User: The target is Stage V sporulation protein G from Clostridia.

Target sequence: MATLDIRITSMYPPGSQGGTRAYASATIDGCFAVRGIKVVEGGKDGLFVSMPSRKNQDGYKEVCFPVTAEFREQLYSGVLNAYHQALTMAQAPAAPQQAAPEQEATGQQMAGM

Starting minibinder: SMSVLDQIRKLAKKMPGSVADRAKRLLEEASREGQRRVIAMFRGFANSYGDEELQREVDELQRALEREEQ

Modelled complex:
Amino acid sequence: MATLDIRITSMYPPGSQGGTRAYASATIDGCFAVRGIKVVEGGKDGLFVSMPSRKNQDGYKEVCFPVTAEFREQLYSGVLNAYHQALTMAQAPAAPQQAAPEQEATGQQMAGM
Amino acid sequence: SMSVLDQIRKLAKKMPGSVADRAKRLLEEASREGQRRVIAMFRGFANSYGDEELQREVDELQRALEREEQ
């Protein structure tokens, strides 16, 4: 089992980038990085992971990809989990962070006391 | 006249290996639902590249499925 550091590098509203919901990067065992991993719409059955690919005359060929079933499951589920966590954080209420210390708004309020 | 399954297999040859392999697994059930899932995945992939030729091929595949569903 490899150590993965997966980061969502961009996220897009549904339909705004065709079927792409996100791009991700993965650093494997702290020593090999993959960029351009996509999270892609697959209809109402959910999302799937698309590894970086290039098109030639015969169709699309992946530039890099997992070669064992165990690592494929680890990488793809890791990317999808990172996406869902990032989506949840983007939907988090902003109010607690905007409840800045009352110092800027409170300097005058506290002086009034 | 090519069956929907044969048309799926033909289009899978233009997909990257991971997409083609997932399509094969979805088709092991030999079911209309598996075919719908594959077509939806192929559409997502084609849209993610903005590949109009591939999008048209997915459109034809979808129409072929609808004809078989009656």

Reply: Every structure and binding outcome discussed here is a computational prediction, not a measurement.

User: The first round changes the binder's G to Q at position 44, Y to R at position 49 and D to S at position 51. Is that an upgrade for binding?

Reply: No, it's a large predicted downgrade. Originally, binder Y49 rests against target Y60, while binder D51 hydrogen-bonds to that tyrosine and forms a salt bridge with target K55. The variant cannot be placed reliably. Losing those contacts may matter, as may crowding at the former glycine.

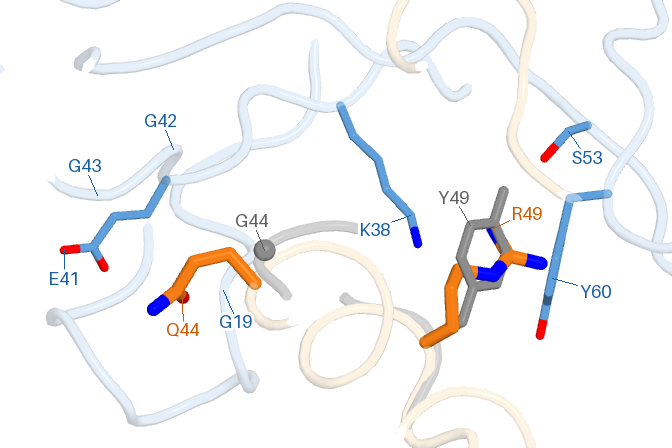
Y to R at position 49 and G to Q at position 44 near target E41 and Y60, with old side chains gray, new ones orange and target residues blue. These views use one predicted model apiece and draw its polar contacts as dashes; only those that persist from model to model count as bonds in the text.

User: Does M to V at position 41 with S to V at position 48 make a poorer binder?

Reply: Yes, a far poorer one is predicted, with no dependable pose. Binder M41 lies against target F48, and binder S48 meets target V40 and K38. Valine branches close to the backbone and may fit these third-helix sites badly.

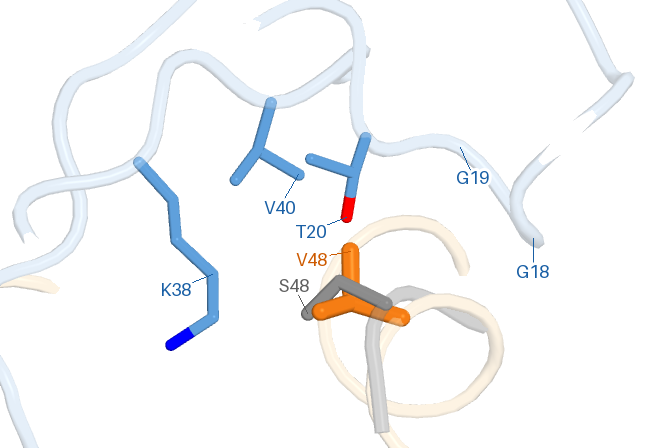
S to V at position 48, near target K38 and V40.

User: Characterise the effect of K to A at position 14 with R to K at position 22.

Reply: Neutral: predicted binding is about the same, so the start remains the working design. Binder position 14 keeps its backbone hydrogen bond to target Y60, which needs no lysine side chain. Binder position 22 trades contact with target F48 for a salt bridge to target D45.

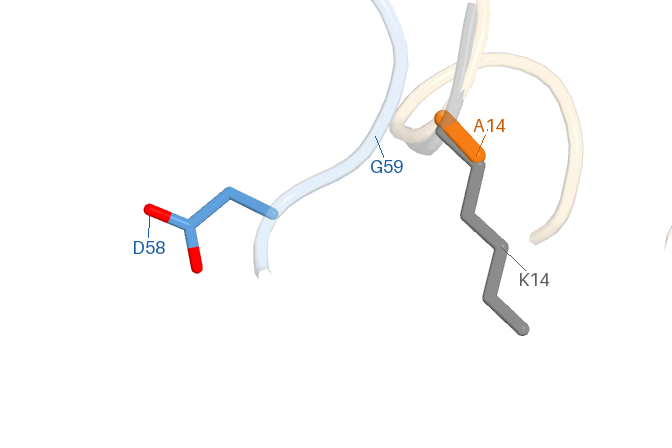
K to A at position 14, near target D58 and G59.

User: Is S to Q at position 48 with E to W at position 53 an upgrade?

Reply: No, it's a modelled downgrade. Binder Q48 hydrogen-bonds to target G18, K38 and S50, while binder W53 loses the glutamate's faint contact with target K55. The contacts don't readily explain the decline.

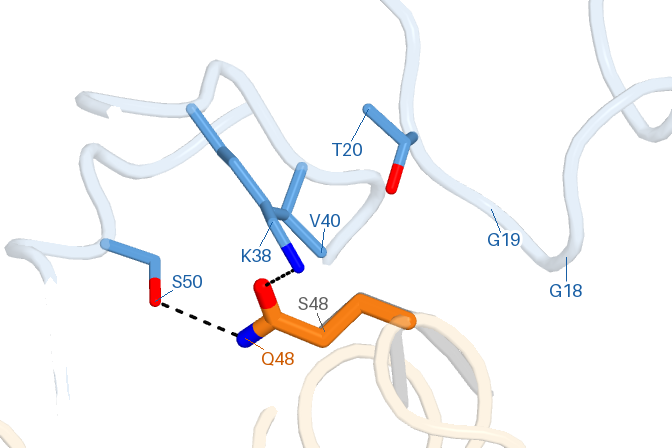
S to Q at position 48, near target G18, K38 and S50.

User: Is the variant with P to R at position 16 and Y to G at position 49 a poorer binder?

Reply: Yes, it is predicted to be much poorer, and its placement is uncertain. Binder P16 and Y49 both sit against target Y60. Removing the rigid loop proline and putting glycine in a helix could undermine both packing and shape.

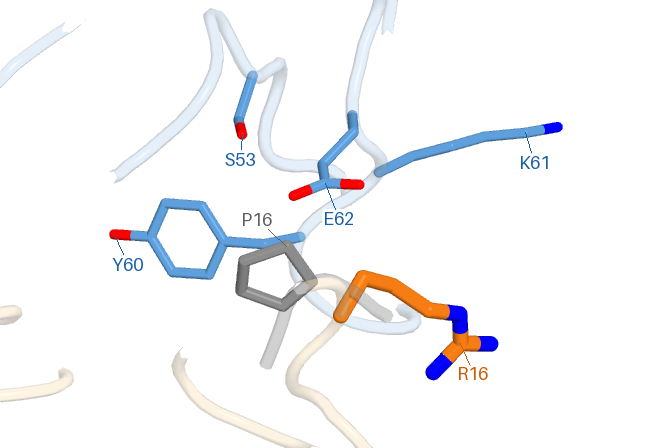
P to R at position 16, near target Y60 and E62.

User: What is the effect of M to H at position 41 with F to G at position 45?

Reply: Very unfavourable: computed binding suffers, and no convincing complex emerges. Binder M41 and F45 cover target F48 and Y60, respectively. A more polar histidine and a glycine probably offer those rings too little hydrophobic surface.

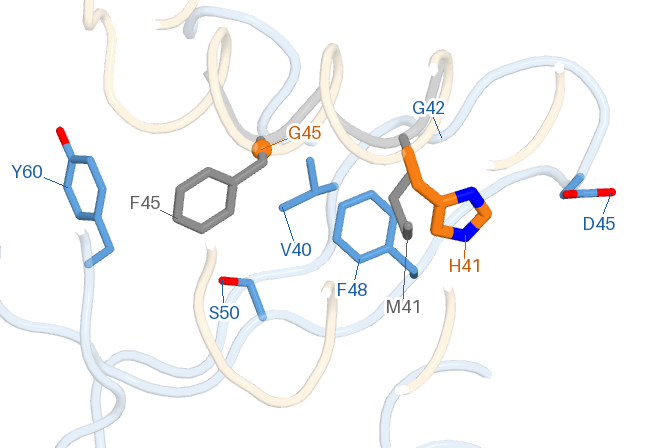
M to H at position 41 and F to G at position 45, near target F48 and Y60.

User: Is E to V at position 33 with Y to F at position 49 an upgrade?

Reply: No, the prediction is a downgrade. Binder position 33 has no lasting target contact either way, and binder F49 still leans on target Y60. The contacts leave the cause unclear, so the missing hydroxyl cannot be singled out.

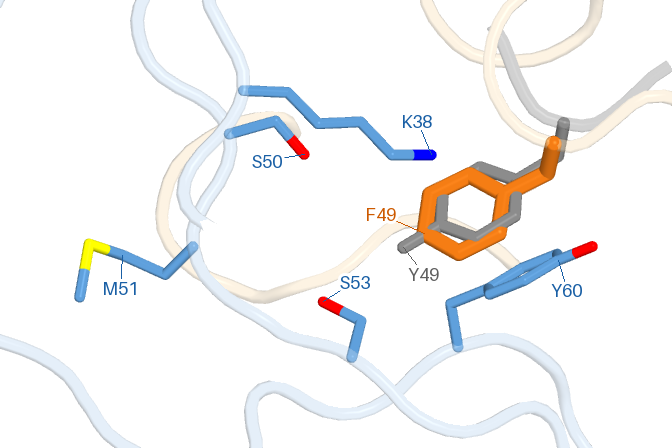
Y to F at position 49, near target S53 and Y60.

User: Does R to E at position 22 with L to N at position 26 give a poorer binder?

Reply: No, it is predicted to bind better, and both replacements enter the working design. Binder R22's contact with target F48 goes, as does binder R37's salt bridge to target D45. The new E22 and N26 just graze target K44. An acid and an amide may suit that lysine's surroundings, though such light contacts are thin evidence.

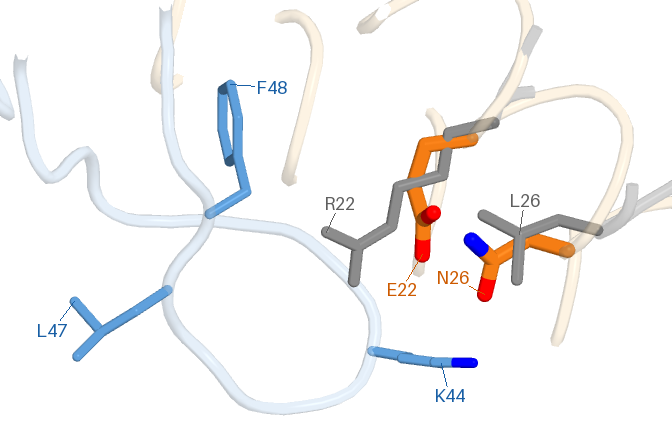
R to E at position 22 and L to N at position 26, near target K44 and F48.

User: Characterise the effect of A to P at position 40 with Q to R at position 55.

Reply: Unfavourable: predicted binding suffers greatly. Binder position 40 only skims target E41 and G42 before and after, and binder position 55 has no stable partner. The likely trouble is proline within the third helix, where it cannot donate a backbone hydrogen bond.

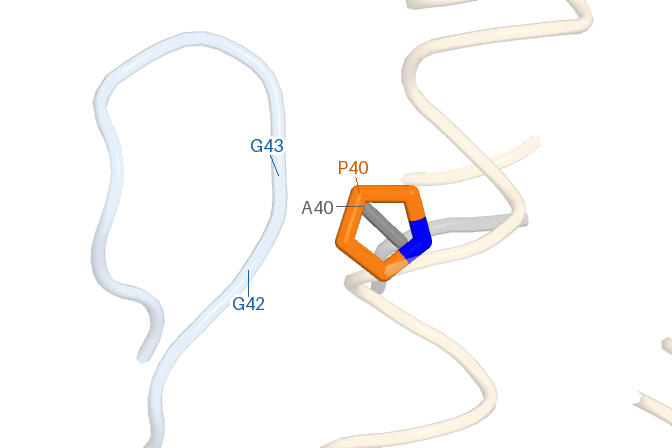
A to P at position 40, near target G42 and G43.

User: This round has E to V at position 22, G to N at position 44 and Y to R at position 49. Is it an upgrade?

Reply: No, it's a computed downgrade. Binder N44 gains a hydrogen bond to target E41's backbone, but binder V22 makes only glancing contacts. Binder R49 still reaches target S53 and Y60, yet brings positive charge near target K38, which loses its bond to binder S48. Repulsion may contribute.

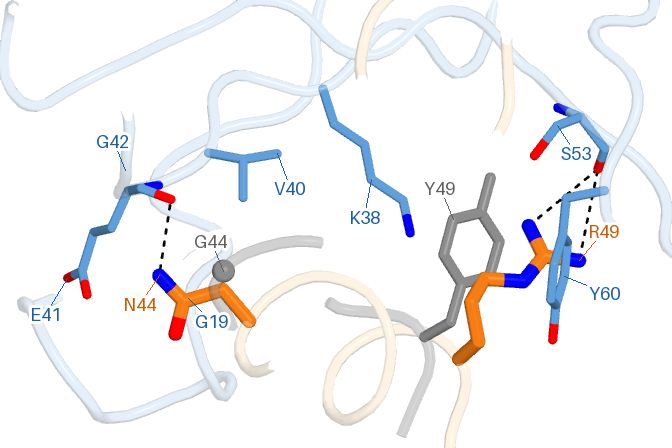
Y to R at position 49 and G to N at position 44, near target K38, E41 and Y60.

User: Is the variant with P to I at position 16 and G to H at position 17 a poorer binder?

Reply: Yes, far poorer in the prediction, with no trustworthy pose. Binder P16 nestles against target Y60 and E62, and binder G17's backbone hydrogen-bonds to that glutamate. Proline and glycine may shape a turn that bulkier residues cannot reproduce.

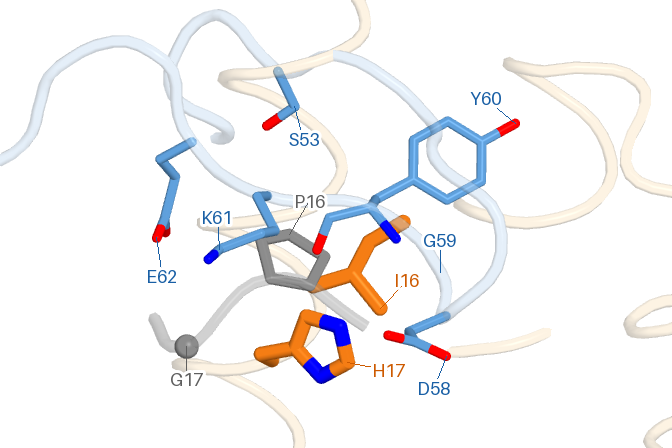
P to I at position 16 and G to H at position 17, overlaid on the earlier pose near target Y60 and E62.

User: How do S to E at position 48 and Y to E at position 49 affect binding?

Reply: Favourably: modelled binding improves, and both are kept. Binder S48 touches target V40 and bonds to target K38 through its backbone. Binder E48 instead forms a salt bridge with that lysine, hydrogen-bonds to target T20 and Y23, and contacts target Q17. Binder E49 preserves the packing against target Y60. Acids appear to suit this polar patch, though the two replacements' shares are unknown.

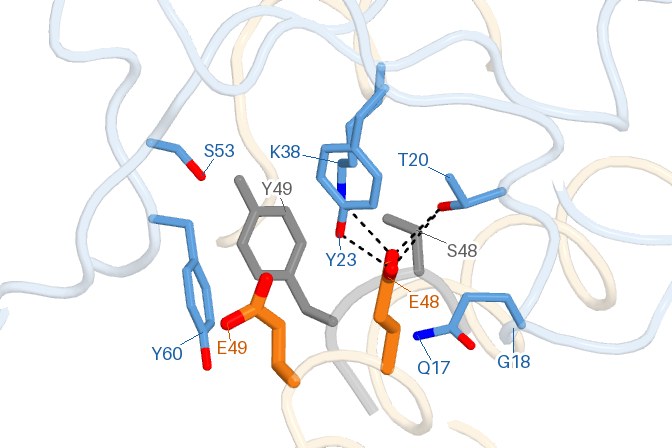
S to E at position 48 and Y to E at position 49, near target T20, Y23, K38 and Y60.

User: Are V to L at position 19, V to T at position 38 and E to K at position 52 an upgrade?

Reply: Yes, a predicted upgrade, and all are carried forward. Binder position 19 stays against target F48, where the longer leucine may fit more snugly. Binder positions 38 and 52 make no persistent target contact, while binder R25 and R37 now meet target K44 and G42, respectively. No single replacement can take the credit.

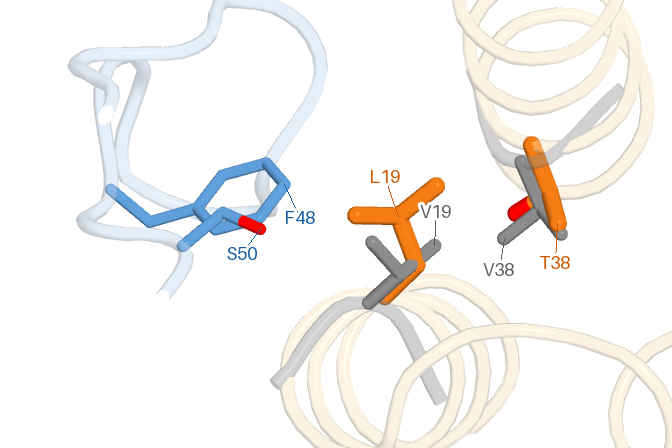
V to L at position 19 and V to T at position 38, with target F48 and S50.

User: Do P to Y at position 16, E to K at position 22 and R to S at position 37 make a poorer binder?

Reply: Yes, a much poorer one is expected, with no reliable placement. In the working design, binder P16 contacts target S53 and Y60, binder E22 hydrogen-bonds to target K44's backbone, and binder R37 rests on target G42. Disturbing these together, with a charge reversal beside the target lysine, plausibly explains the loss.

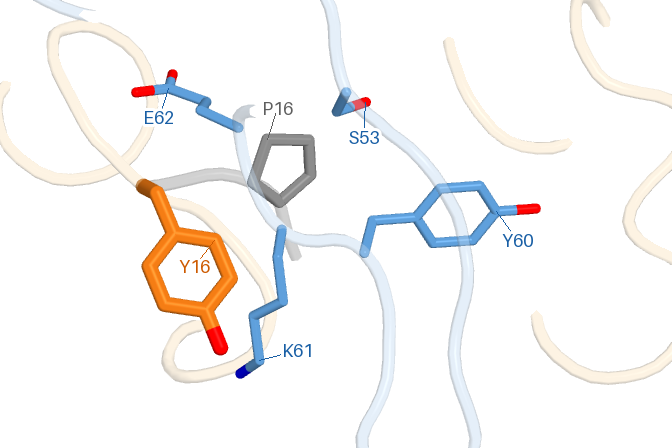
P to Y at position 16, overlaid on the earlier pose near target S53 and Y60.

User: Characterise the effect of N to L at position 26, E to S at position 48 and E to Y at position 49.

Reply: Strongly unfavourable: predicted binding suffers. Binder N26 now hydrogen-bonds to the backbone of target G42 and K44, which leucine's side chain cannot do. Binder Y49 still meets target Y60, but binder S48 loses the salt bridge to target K38 and the bonds to target T20 and Y23. Its backbone bonds apparently don't compensate.

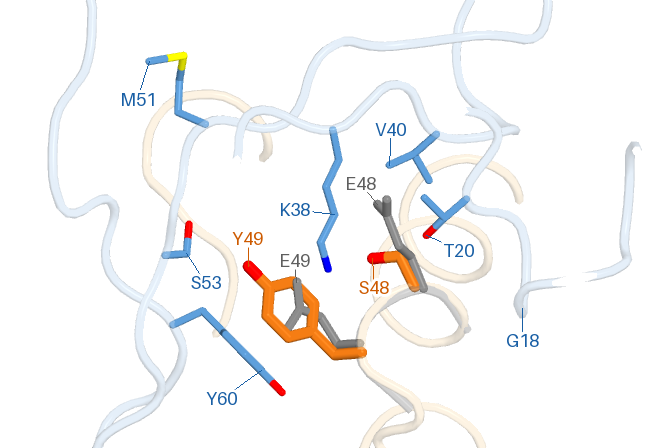
E to S at position 48 and E to Y at position 49 near target K38 and Y60, with the old binder overlaid on the new pose.

User: Is E to D at position 28 with R to Y at position 37 an upgrade?

Reply: No, it's a modelled downgrade. Binder E28 forms a salt bridge with target K44, which the shorter aspartate seems unable to reach. Binder Y37 settles against target G43 and K44, while binder E22 and R25 lose their hold on that lysine. These losses may outweigh a new salt bridge between binder E49 and target K38.

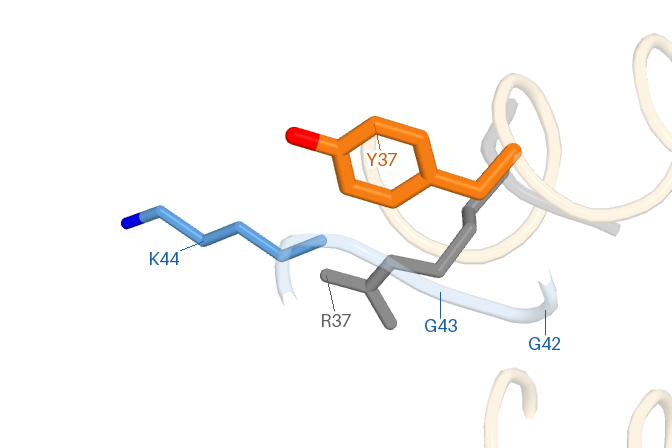
R to Y at position 37, near target G42, G43 and K44.

User: Is the variant with P to M at position 16 and L to H at position 19 a poorer binder?

Reply: Yes, it is predicted to be far poorer, and it sits differently. Binder M16 only brushes target Y60, and binder position 19 leaves target F48 for target D58 and K61. Both original nonpolar contacts may help orient the binder.

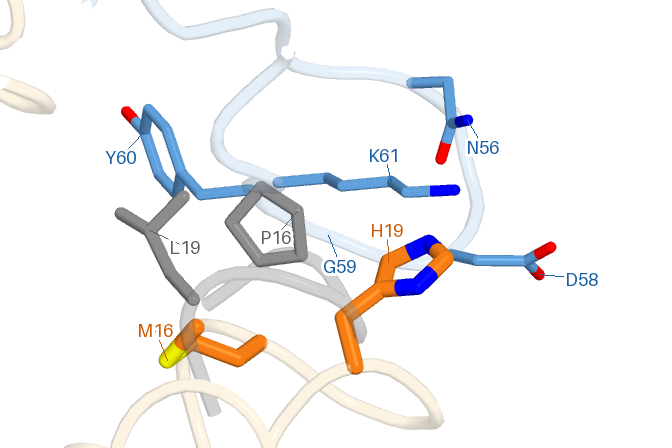
L to H at position 19 and P to M at position 16 near target D58, Y60 and K61, with the old binder overlaid on the new pose.

User: What is the effect of G to S at position 17, E to S at position 48 and E to Y at position 49?

Reply: Unfavourable: computed binding suffers, and the pose shifts. Binder S17 hydrogen-bonds to target E62, and binder Y49 to target S53's backbone. However, binder E48's polar network disappears, and binder S18 loses target S50. Reverting the glutamate pair again accompanies a decline, which supports its value.

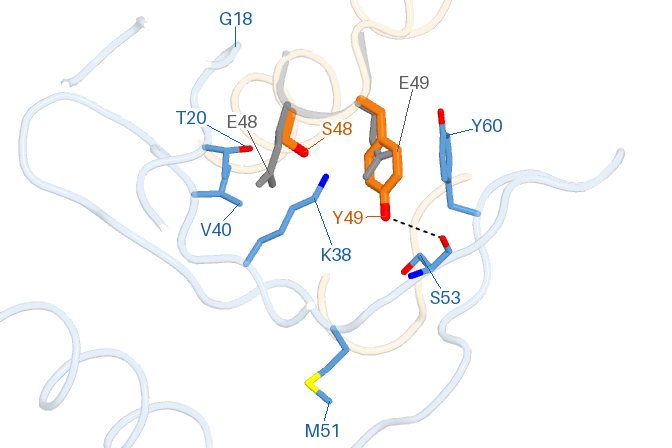
E to S at position 48 and E to Y at position 49 near target T20, K38 and S53, with the old binder overlaid on the new pose.

User: Which design is best overall?

Reply: The working design from round thirteen, predicted to bind far better than the start, with a confidently modelled interface. Its new residues are L19, E22, N26, T38, E48, E49 and K52.

Final sequence: SMSVLDQIRKLAKKMPGSLADEAKRNLEEASREGQRRTIAMFRGFANEEGDKELQREVDELQRALEREEQ

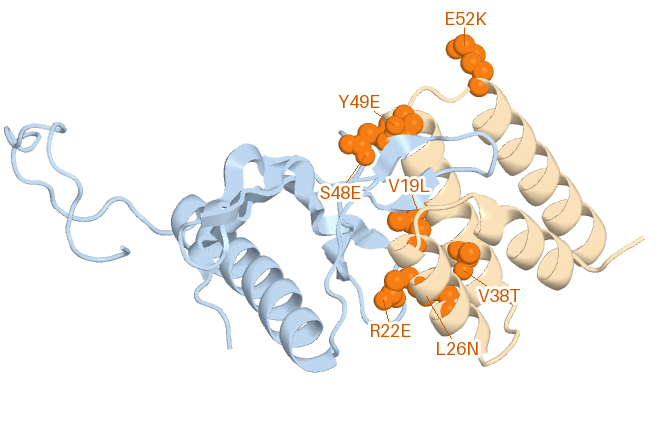
The final complex, with the target pale blue, the binder pale orange and side chains that differ from the start as orange spheres.

User: What does this target want from a binder?

Reply: The predictions favour covering its aromatic residues. Target Y60 is surrounded by binder P16, F45, E49 and L54, with hydrogen bonds from binder D51 and the backbone at position 14. Target F48 takes hydrophobic side chains at binder positions 19 and 41.

Around these, they favour acids facing lysines: binder E48 with target K38, binder E28 with target K44, and binder D51 with target K55. Polar side chains add hydrogen bonds, from binder E22 and N26 to the target backbone around K44, and from binder S18 to target S50 and E62.

Because the replacements come in groups, individual preferences remain inferences. Still, the predictions argue against replacing binder P16, putting proline or extra glycine in the third helix, shortening the acid at position 28, or placing positive charge beside target K38.